# Side-chain swaps in a minibinder against an archaeal Roadblock/LAMTOR2 domain-containing protein

The binder covers a largely hydrophobic surface on its target, a Roadblock/LAMTOR2 domain-containing protein from Archaea. The target's N-terminal helical region, a strand with its adjoining loop, and a later helix form a patch edged with charged residues, and helix 1 of the 65-residue binder lies across it. Binder helices 2 and 3 meet the target's C-terminal segment, which is rich in leucine, glutamate and lysine. Every structure and effect described here is computed by a predictive model rather than measured.

Target sequence: MIMSDPKQFDKILTEIIRQDKGIKRVILTDKTGLTIANVSKLAPFPVDTDSIGAIASAVFCASEEQGKNLQIGDLEIVTSEFSDGKIFASACGKGVLSVVSGAEVNIGLIRLVMKKQGKELADELDKFLAVETSTPAKSKELDEEGLKQALEELEKV

Starting binder sequence: MLTPEQIKIIMFQFQRDFEDEKMNRKEQKEVLKKAFKSYKEQGLLSEETEKLFLKIAKEILEAFQ

Predicted complex (target, then binder):
């Protein structure tokens, strides 16, 4: 199994979203914008969650590059303030943690929460991506042709 | 090109969707097959990541639930 508890990221994101009423959505992505986990208080409106994470990751990575070019050190957090809300993005191990909030949220609280819970997320993400499987390279019937044939036979149905 | 880490994330997303939507094995197989074909057609899989995809797909489908 990829992860023994597939809801572990969701549990941590839920801890984040419950820290303040103003936190509306929390998303964990990798640096390329693939969504790993997402928790939201917003109604399941057909907002493309993958798009939200991808854009936040792109903004984060572009800001990182700008900091390098200006030689002002490591990026800690990106804060985007809109008339009706805020978006925060920070590094989370090999990933990016994003928080969407209302306009009236306490920014200092959000930074603290992201730093504290972001460390827990980063640790879990490192475990997940490390995938030092206990399985040797050879496993019973895991050759690629056997699995391909099984998948192809199901297409006949 | 998808990296091994990206494959792990993508397959994790499938695993969670399957559990959240309570998909049966037939439905899970269908989703995984469509994704695999799509990634191959788009040239997104190397020999390594193709093998990784298939290995993880088998593990997901063989998981007892």
């Amino acid at each position: 199994m990829i992860m023994s508890d597939p809801k572990q990221f969701d549990k941590i994101l839920t801890e984040i979203i419950r820290q303040d009423k103003g936190i509306k959505r929390v998303i964990l992505t990798d640096k390329t914008g693939l969504t790993i986990a997402n928790v939201s208080k917003l109604a399941p409106f057909p907002v493309d969650t993958d798009s939200i994470g991808a854009i936040a990751s792109a903004v984060f990575c572009a800001s990182e590059e700008q900091g390098k070019n200006l030689q002002i050190g490591d990026l800690e957090i990106v804060t985007s303030e809109f008339s009706d809300g805020k978006i925060f993005a920070s590094a989370c191990g090999k990933g990016v943690l994003s928080v969407v909030s209302g306009a009236e949220v306490n920014i200092g609280l959000i930074r603290l929460v992201m730093k504290k819970q972001g460390k827990e997320l980063a640790d879990e993400l490192d475990k997940f991506l490390a995938v030092e499987t206990s399985t040797p390279a050879k496993s019973k019937e895991l050759d690629e042709e056997g699995l391909k044939q099984a998948l192809e036979e199901l297409e006949k149905v | 090109m998808l990296t091994p880490e990206q494959i792990k994330i993508i397959m994790f997303q499938f695993q969670r969707d399957f559990e959240d939507e309570k998909m049966n094995r037939k439905e899970q197989k269908e989703v995984l097959k469509k994704a695999f074909k799509s990634y191959k057609e788009q040239g997104l899989l190397s020999e390594e990541t193709e093998k990784l995809f298939l290995k993880i797909a088998k593990e997901i489908l063989e998981a007892f639930q």

Each mutant is made from, and compared with, the reference, meaning the best design up to that point. All swaps are in the binder.

Mutant 1. E5D/K51D/I56L changes Glu5 in helix 1, which pairs with target Lys94 and touches Leu129, and Lys51 and Ile56 in helix 3, which touch target Glu144 and Ile2, respectively. Predicted affinity increases, and the mutant becomes the reference. Asp5 keeps the same partners, Asp51 only grazes the target, and Leu56 makes no lasting contact. The binder shifts, and its Lys8 and Lys29 gain hydrogen bonds to the target backbone, so the benefit may lie in the new placement.

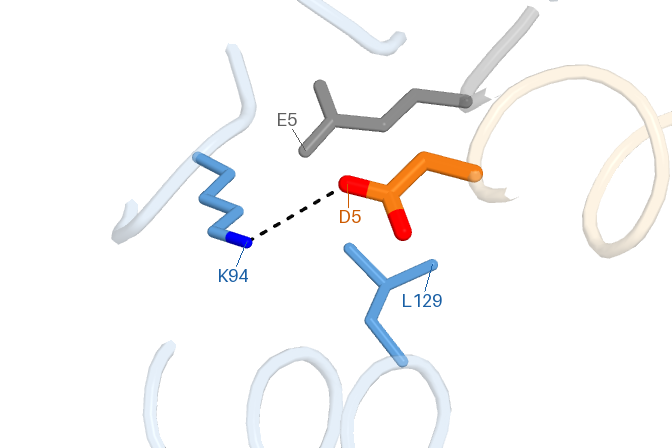
E5D beside target Lys94 and Leu129, with the old side chain in gray, the new one in orange and target residues in blue. In every panel, a dashed line is a polar contact in that particular model; a bond that most other predictions lack is treated as absent in the text.

Mutant 2. Q15M replaces a helix 1 glutamine that brushes target Ile2 and Met3. Predicted affinity is essentially unchanged, and the reference stays. Met15 rests against target Ile2 and Pro6, a reasonable nonpolar match that brings no evident advantage in this background.

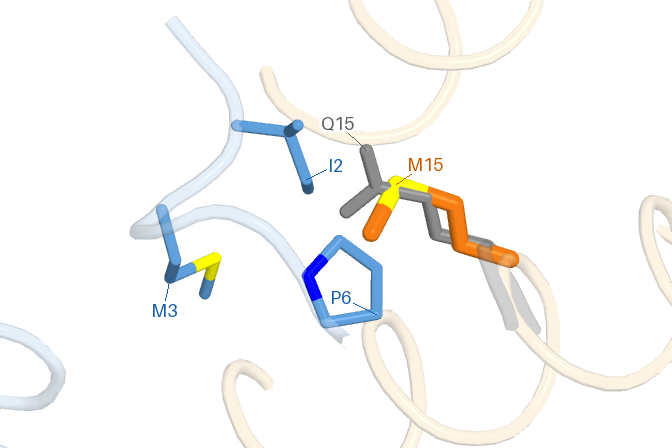
Q15M with target Ile2, Met3 and Pro6.

Mutant 3. K40V/E47A/K55E alters Lys40 in helix 2, which contacts target Leu142 and Leu147, and two helix 3 residues: Glu47, which lies along target Ser139 to Glu141, and Lys55, which skims target Thr133. The combination is predicted to strengthen binding and is carried forward. Val40 and Ala47 keep part of the old contacts, while Glu55 hydrogen-bonds to target Thr135. Binder Phe36 and Lys37 now reach target Leu142 and Leu151, respectively. A closer fit to the C-terminal segment is plausible, though no single swap can be credited.

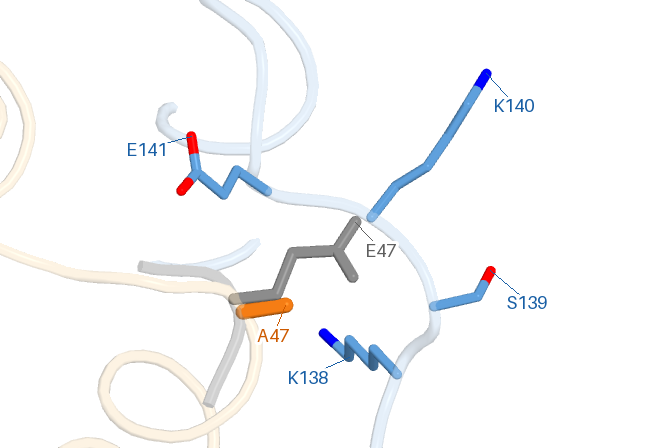
E47A with target Lys138, Ser139, Lys140 and Glu141.

Mutant 4. M1N/E62R changes the binder's first residue, which has no stable target contact, and Glu62 in helix 3, which just reaches target Val157. By the model, this mutant is more likely to bind, and it becomes the reference. Neither new side chain engages the target any further. Binder Lys58 gains a salt bridge to target Glu153 and binder Glu55 loses its bond to target Thr135, but the contacts do not clearly explain the result.

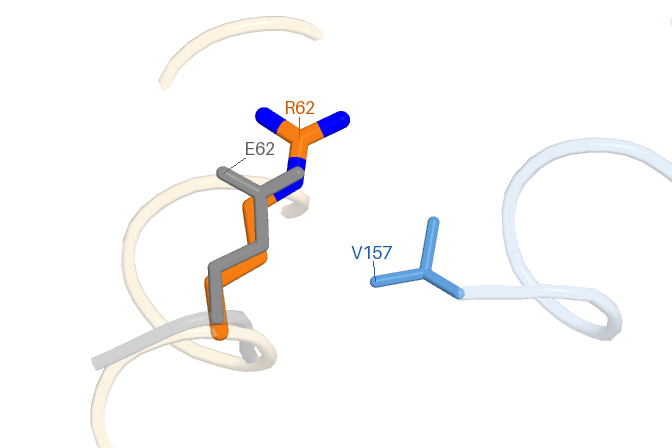
E62R with target Val157.

Mutant 5. F36L replaces the helix 2 phenylalanine that sits against target Leu142 and Leu147. Predicted affinity is lower, so Phe36 stays. Leu36 touches target Leu147, Ala150 and Leu151 but not Leu142, and binder Glu50 loses its hold on target Glu141 and the Leu142 backbone. The phenyl ring probably helps seat this target loop.

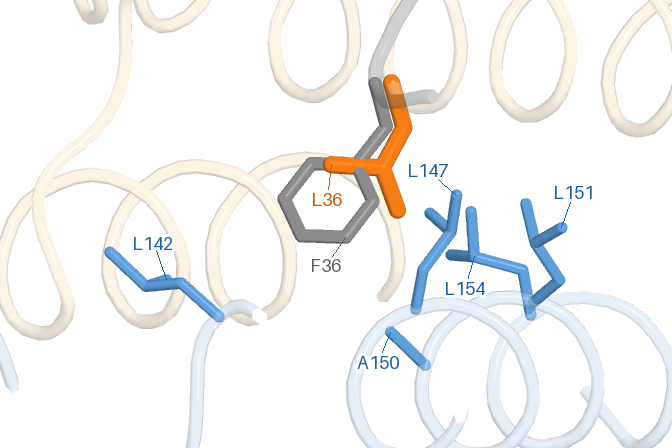
F36L among target Leu142, Leu147, Ala150, Leu151 and Leu154.

Mutant 6. K8V/K37M changes Lys8 in helix 1, which lies on target Phe128 and Leu129 and hydrogen-bonds to the backbone of Leu129 and Val131, and Lys37 in helix 2, which touches target Leu151. The pair is expected to reduce affinity and is dropped. Met37 keeps its partner, and Val8 retains nonpolar contact but has no side-chain donor. The missing backbone bonds are a likely cause, although the swaps are not tested separately.

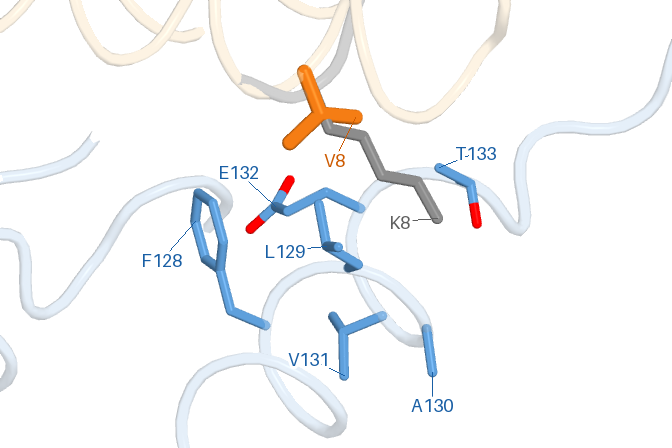
K8V with the target stretch from Phe128 to Thr133.

Mutant 7. Q13R/Q15E/E55I replaces Gln13 in helix 1, which hydrogen-bonds to the backbone of target Thr35, Gln15, which touches target Pro6, and Glu55, which bonds to target Thr133. Predicted affinity decreases sharply, and the reference stands. Arg13 pairs with target Asp50, Glu15 has no steady partner, and Ile55 meets target Leu142. The binder shifts, separating its Asp5 from target Lys94 and its Ile9 from target Leu34. The new charges may unseat helix 1, at a cost that the new salt bridge does not repay.

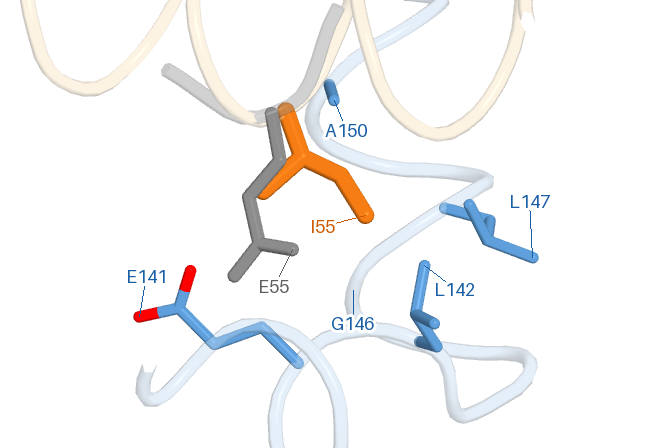
E55I with target Glu141, Leu142, Leu147 and Ala150, the old binder overlaid on the new pose.

Mutant 8. Q6W exchanges a helix 1 glutamine that rests on target Leu34. The swap is predicted to weaken binding and is not kept. Trp6 touches the same leucine, so the contacts offer no explanation. A bulky ring may simply suit this partly polar edge less well.

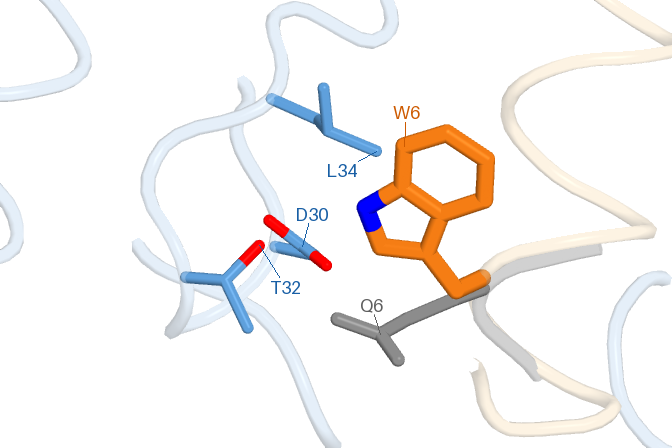
Q6W with target Asp30, Thr32 and Leu34.

Mutant 9. K29R/E59M/I60M changes Lys29 in helix 2, which bonds to the backbone of target Glu155 and Val157, and Glu59 and Ile60 in helix 3, which touch target Met1 and Ile2, respectively. The model rates this mutant less likely to bind, and it is set aside. Arg29 bonds to the backbone of target Leu154 and Val157, Met59 nearly loses target Met1, and Met60 keeps target Ile2. These modest rearrangements point to no single cause.

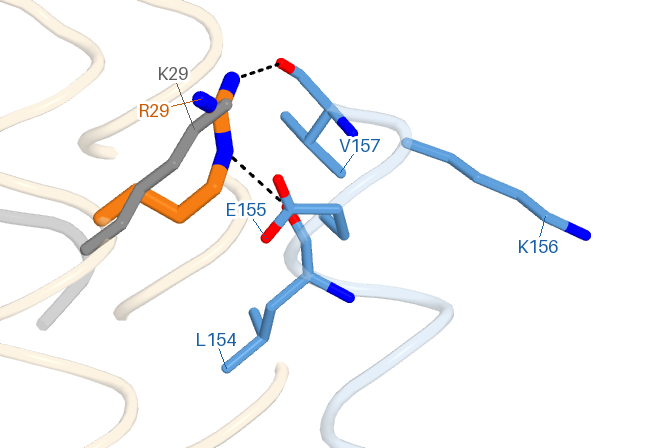
K29R with target Leu154, Glu155, Lys156 and Val157.

Mutant 10. D5E restores the starting residue where Asp5 pairs with target Lys94 and touches Leu129. Predicted affinity stays about level, and Asp5 remains. Glu5 makes the same contacts, so either acid appears to serve. This suggests that the gain in mutant 1 owes more to its helix 3 swaps.

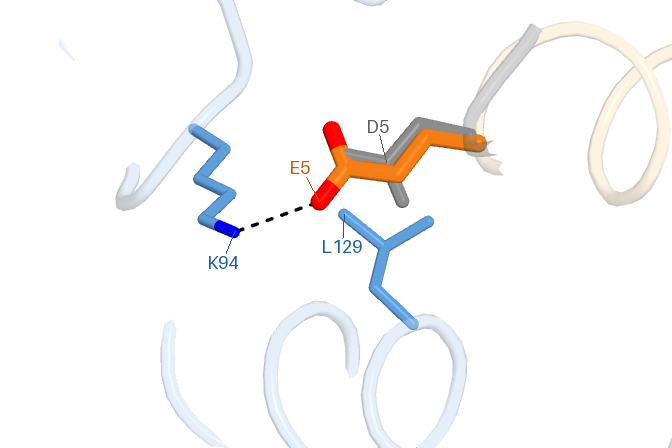
D5E with target Lys94 and Leu129.

Mutant 11. F12M/E55W replaces Phe12 in helix 1, which nestles among target Met3, Pro6, Phe9, Ile36 and Phe128, and Glu55, which hydrogen-bonds to target Thr133. Little change in affinity is expected, and the reference is retained. Met12 keeps those partners except Met3, and Trp55 lies on target Thr133 without the bond. Flexible methionine may fill much of the ring's space, while added contacts from binder Arg16 to target Pro6 and Ala37 may offset the losses.

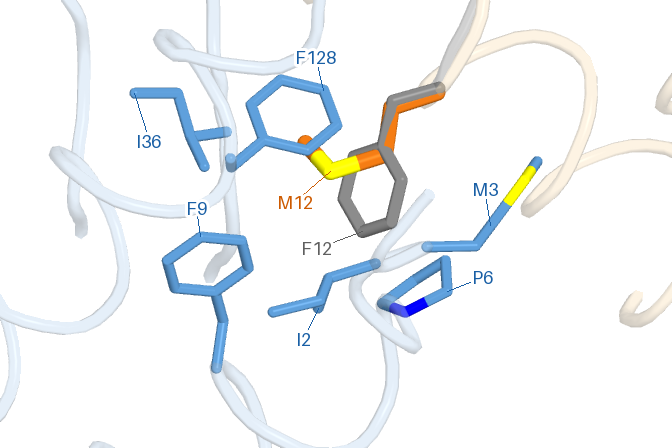
F12M among target Met3, Pro6, Phe9, Ile36 and Phe128.

Mutant 12. Q15M recurs, now in a reference that carries the swaps of mutants 3 and 4 and whose Gln15 touches target Pro6. Predicted affinity is higher, and Met15 is carried forward. It spreads over target Ile2, Met3 and Pro6, and binder Ile10 gains contact with target Leu34. Fuller cover of this nonpolar patch is the likely reason. Because the same swap is neutral in mutant 2, its value seems to depend on the rest of the binder.

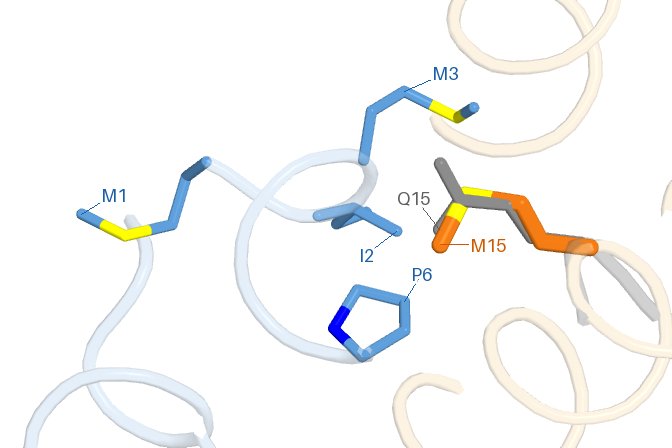
Q15M with target Met1, Ile2, Met3 and Pro6.

Mutant 13. Q6L/A57T changes Gln6, which here hydrogen-bonds to target Thr32 and touches Leu34, and Ala57 in helix 3, which grazes target Leu154. Predicted affinity decreases, and neither swap is kept. Thr57 makes fuller contact with target Leu154, but Leu6 loses the bond and hardly reaches the surface. Together with mutant 8, this suggests that glutamine suits position 6 better than a hydrophobic residue, though Thr57 may contribute.

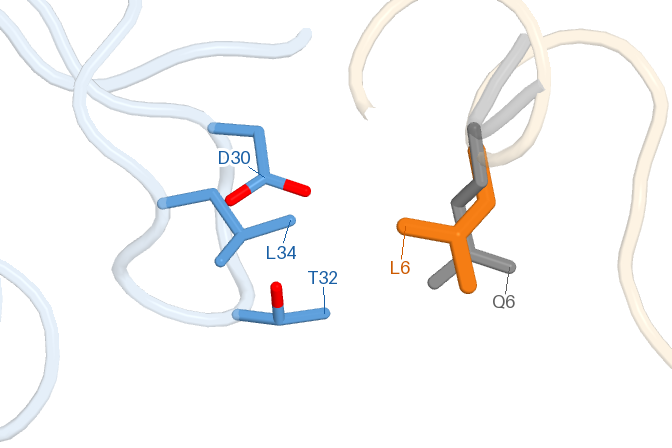
Q6L with target Asp30, Thr32 and Leu34.

Mutant 14. F12L/A47G/E55F replaces Phe12 in its hydrophobic pocket, Ala47 against target Lys138, Lys140 and Glu141, and Glu55, which hydrogen-bonds along target Thr133 to Thr135. The set is expected to reduce affinity and is discarded. Leu12 misses target Ile36, Gly47 keeps only faint contact, and Phe55 lies on the loop without hydrogen bonds. Any of these losses could matter, and glycine may also loosen helix 3.

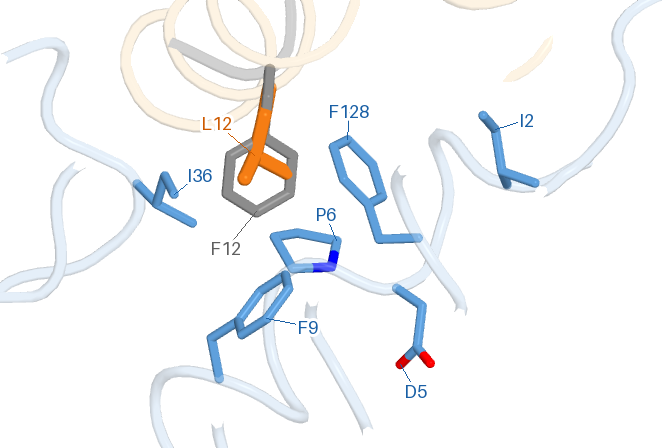
F12L among target Pro6, Phe9, Ile36 and Phe128.

Mutant 15. L54V shortens a helix 3 side chain that leans on target Ala150 and Leu154. The mutant is less likely to bind, by the model, so Leu54 stays. Val54 only skims these residues, and binder Lys37 loses target Leu151. Valine probably lacks the reach to meet the target's C-terminal helix.

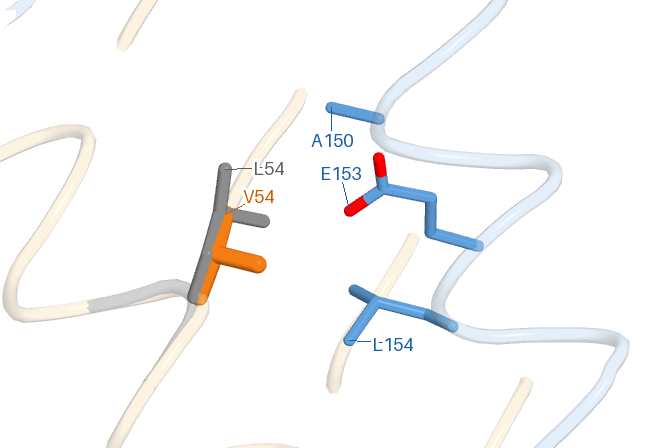
L54V with target Ala150, Glu153 and Leu154.

Mutant 16. M15I/F36W changes Met15, on target Ile2, Met3 and Pro6, and Phe36, on target Leu142 and Leu147. Predicted affinity is far lower, and the reference holds. Ile15 retains only target Met3. Trp36, like Leu36 before it, gives up target Leu142 for Ala150 and Leu151, and binder Glu50 again loses its bond to the loop. Disturbing both patches at once may account for the size of the drop.

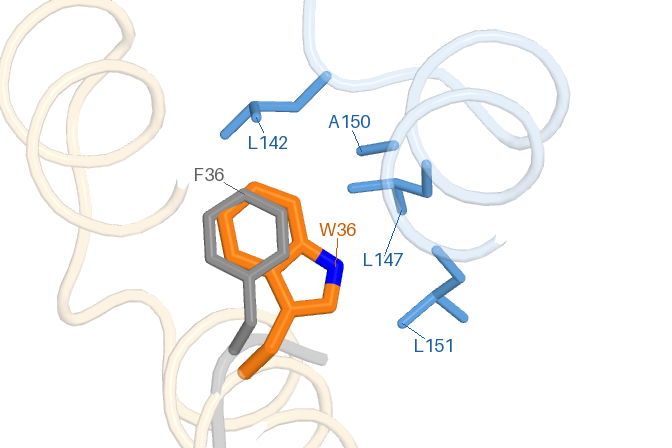
F36W among target Leu142, Leu147, Ala150 and Leu151.

Mutant 17. I9Y/R16A alters helix 1 at Ile9, which fits among target Asp30, Leu34, Ile36 and Leu129, and at Arg16, which touches target Pro6, pairs with Asp10 and bonds to the Ile36 backbone. The swaps are predicted to weaken binding greatly and are rejected. The model cannot place this binder reliably, so new contacts cannot be read. Tyrosine may overfill the site and alanine cannot make arginine's polar links, but their shares are unknown.

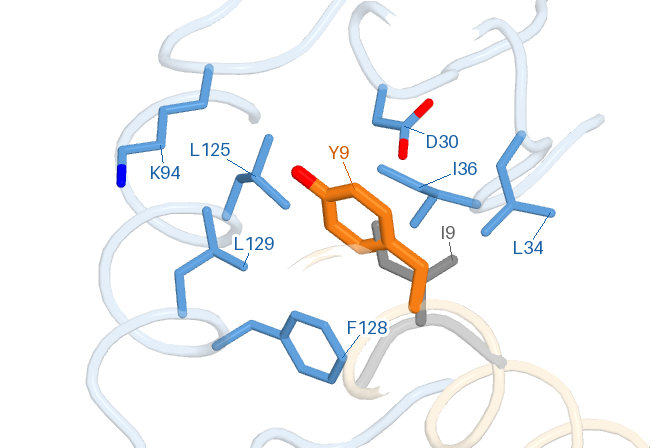
I9Y with target Asp30, Leu34, Ile36 and Leu129.

## The best design

Mutant 12 is the best design overall, with a predicted affinity far higher than that of the start and a confidently modelled interface. It carries M1N/E5D/Q15M/K40V/E47A/K51D/K55E/I56L/E62R.

Final binder sequence: NLTPDQIKIIMFQFMRDFEDEKMNRKEQKEVLKKAFKSYVEQGLLSAETEDLFLELAKEILRAFQ

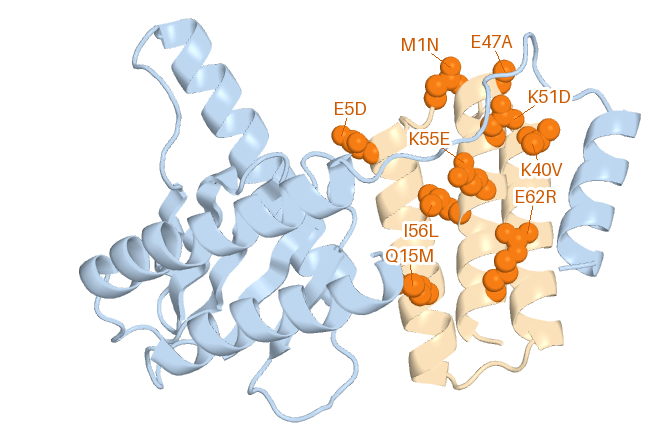
The final complex, with the target in pale blue, the binder in pale orange and side chains that differ from the start as orange spheres.

## What the predictions favor

On binder helix 1, the predictions favor a nonpolar core of Ile9, Phe12 and Met15 over the patch that includes target Pro6, Leu34, Ile36 and Phe128. Methionine appears tolerable at position 12. Polar binder residues frame this core: either acid at position 5 for target Lys94, Gln6 for target Thr32, Arg16 for target Asp10, and Lys8 and Gln13 for the target backbone.

On helices 2 and 3, they favor hydrophobic side chains of matched size, with Phe36 against target Leu142 and Leu147, and Leu54 against target Ala150 and Leu154. Acidic binder residues line the target's long loop, where Glu50 and Asp51 pair with target Lys138 and Glu55 bonds to target Thr133 and Thr135, although none is tested alone.

Single swaps argue against tryptophan at binder position 6, leucine at 36 and valine at 54. Combined swaps, with less certain attribution, argue against new charges at 13 and 15, larger rings at 9 and 36, and removing the hydrogen-bond donors at 8 and 16.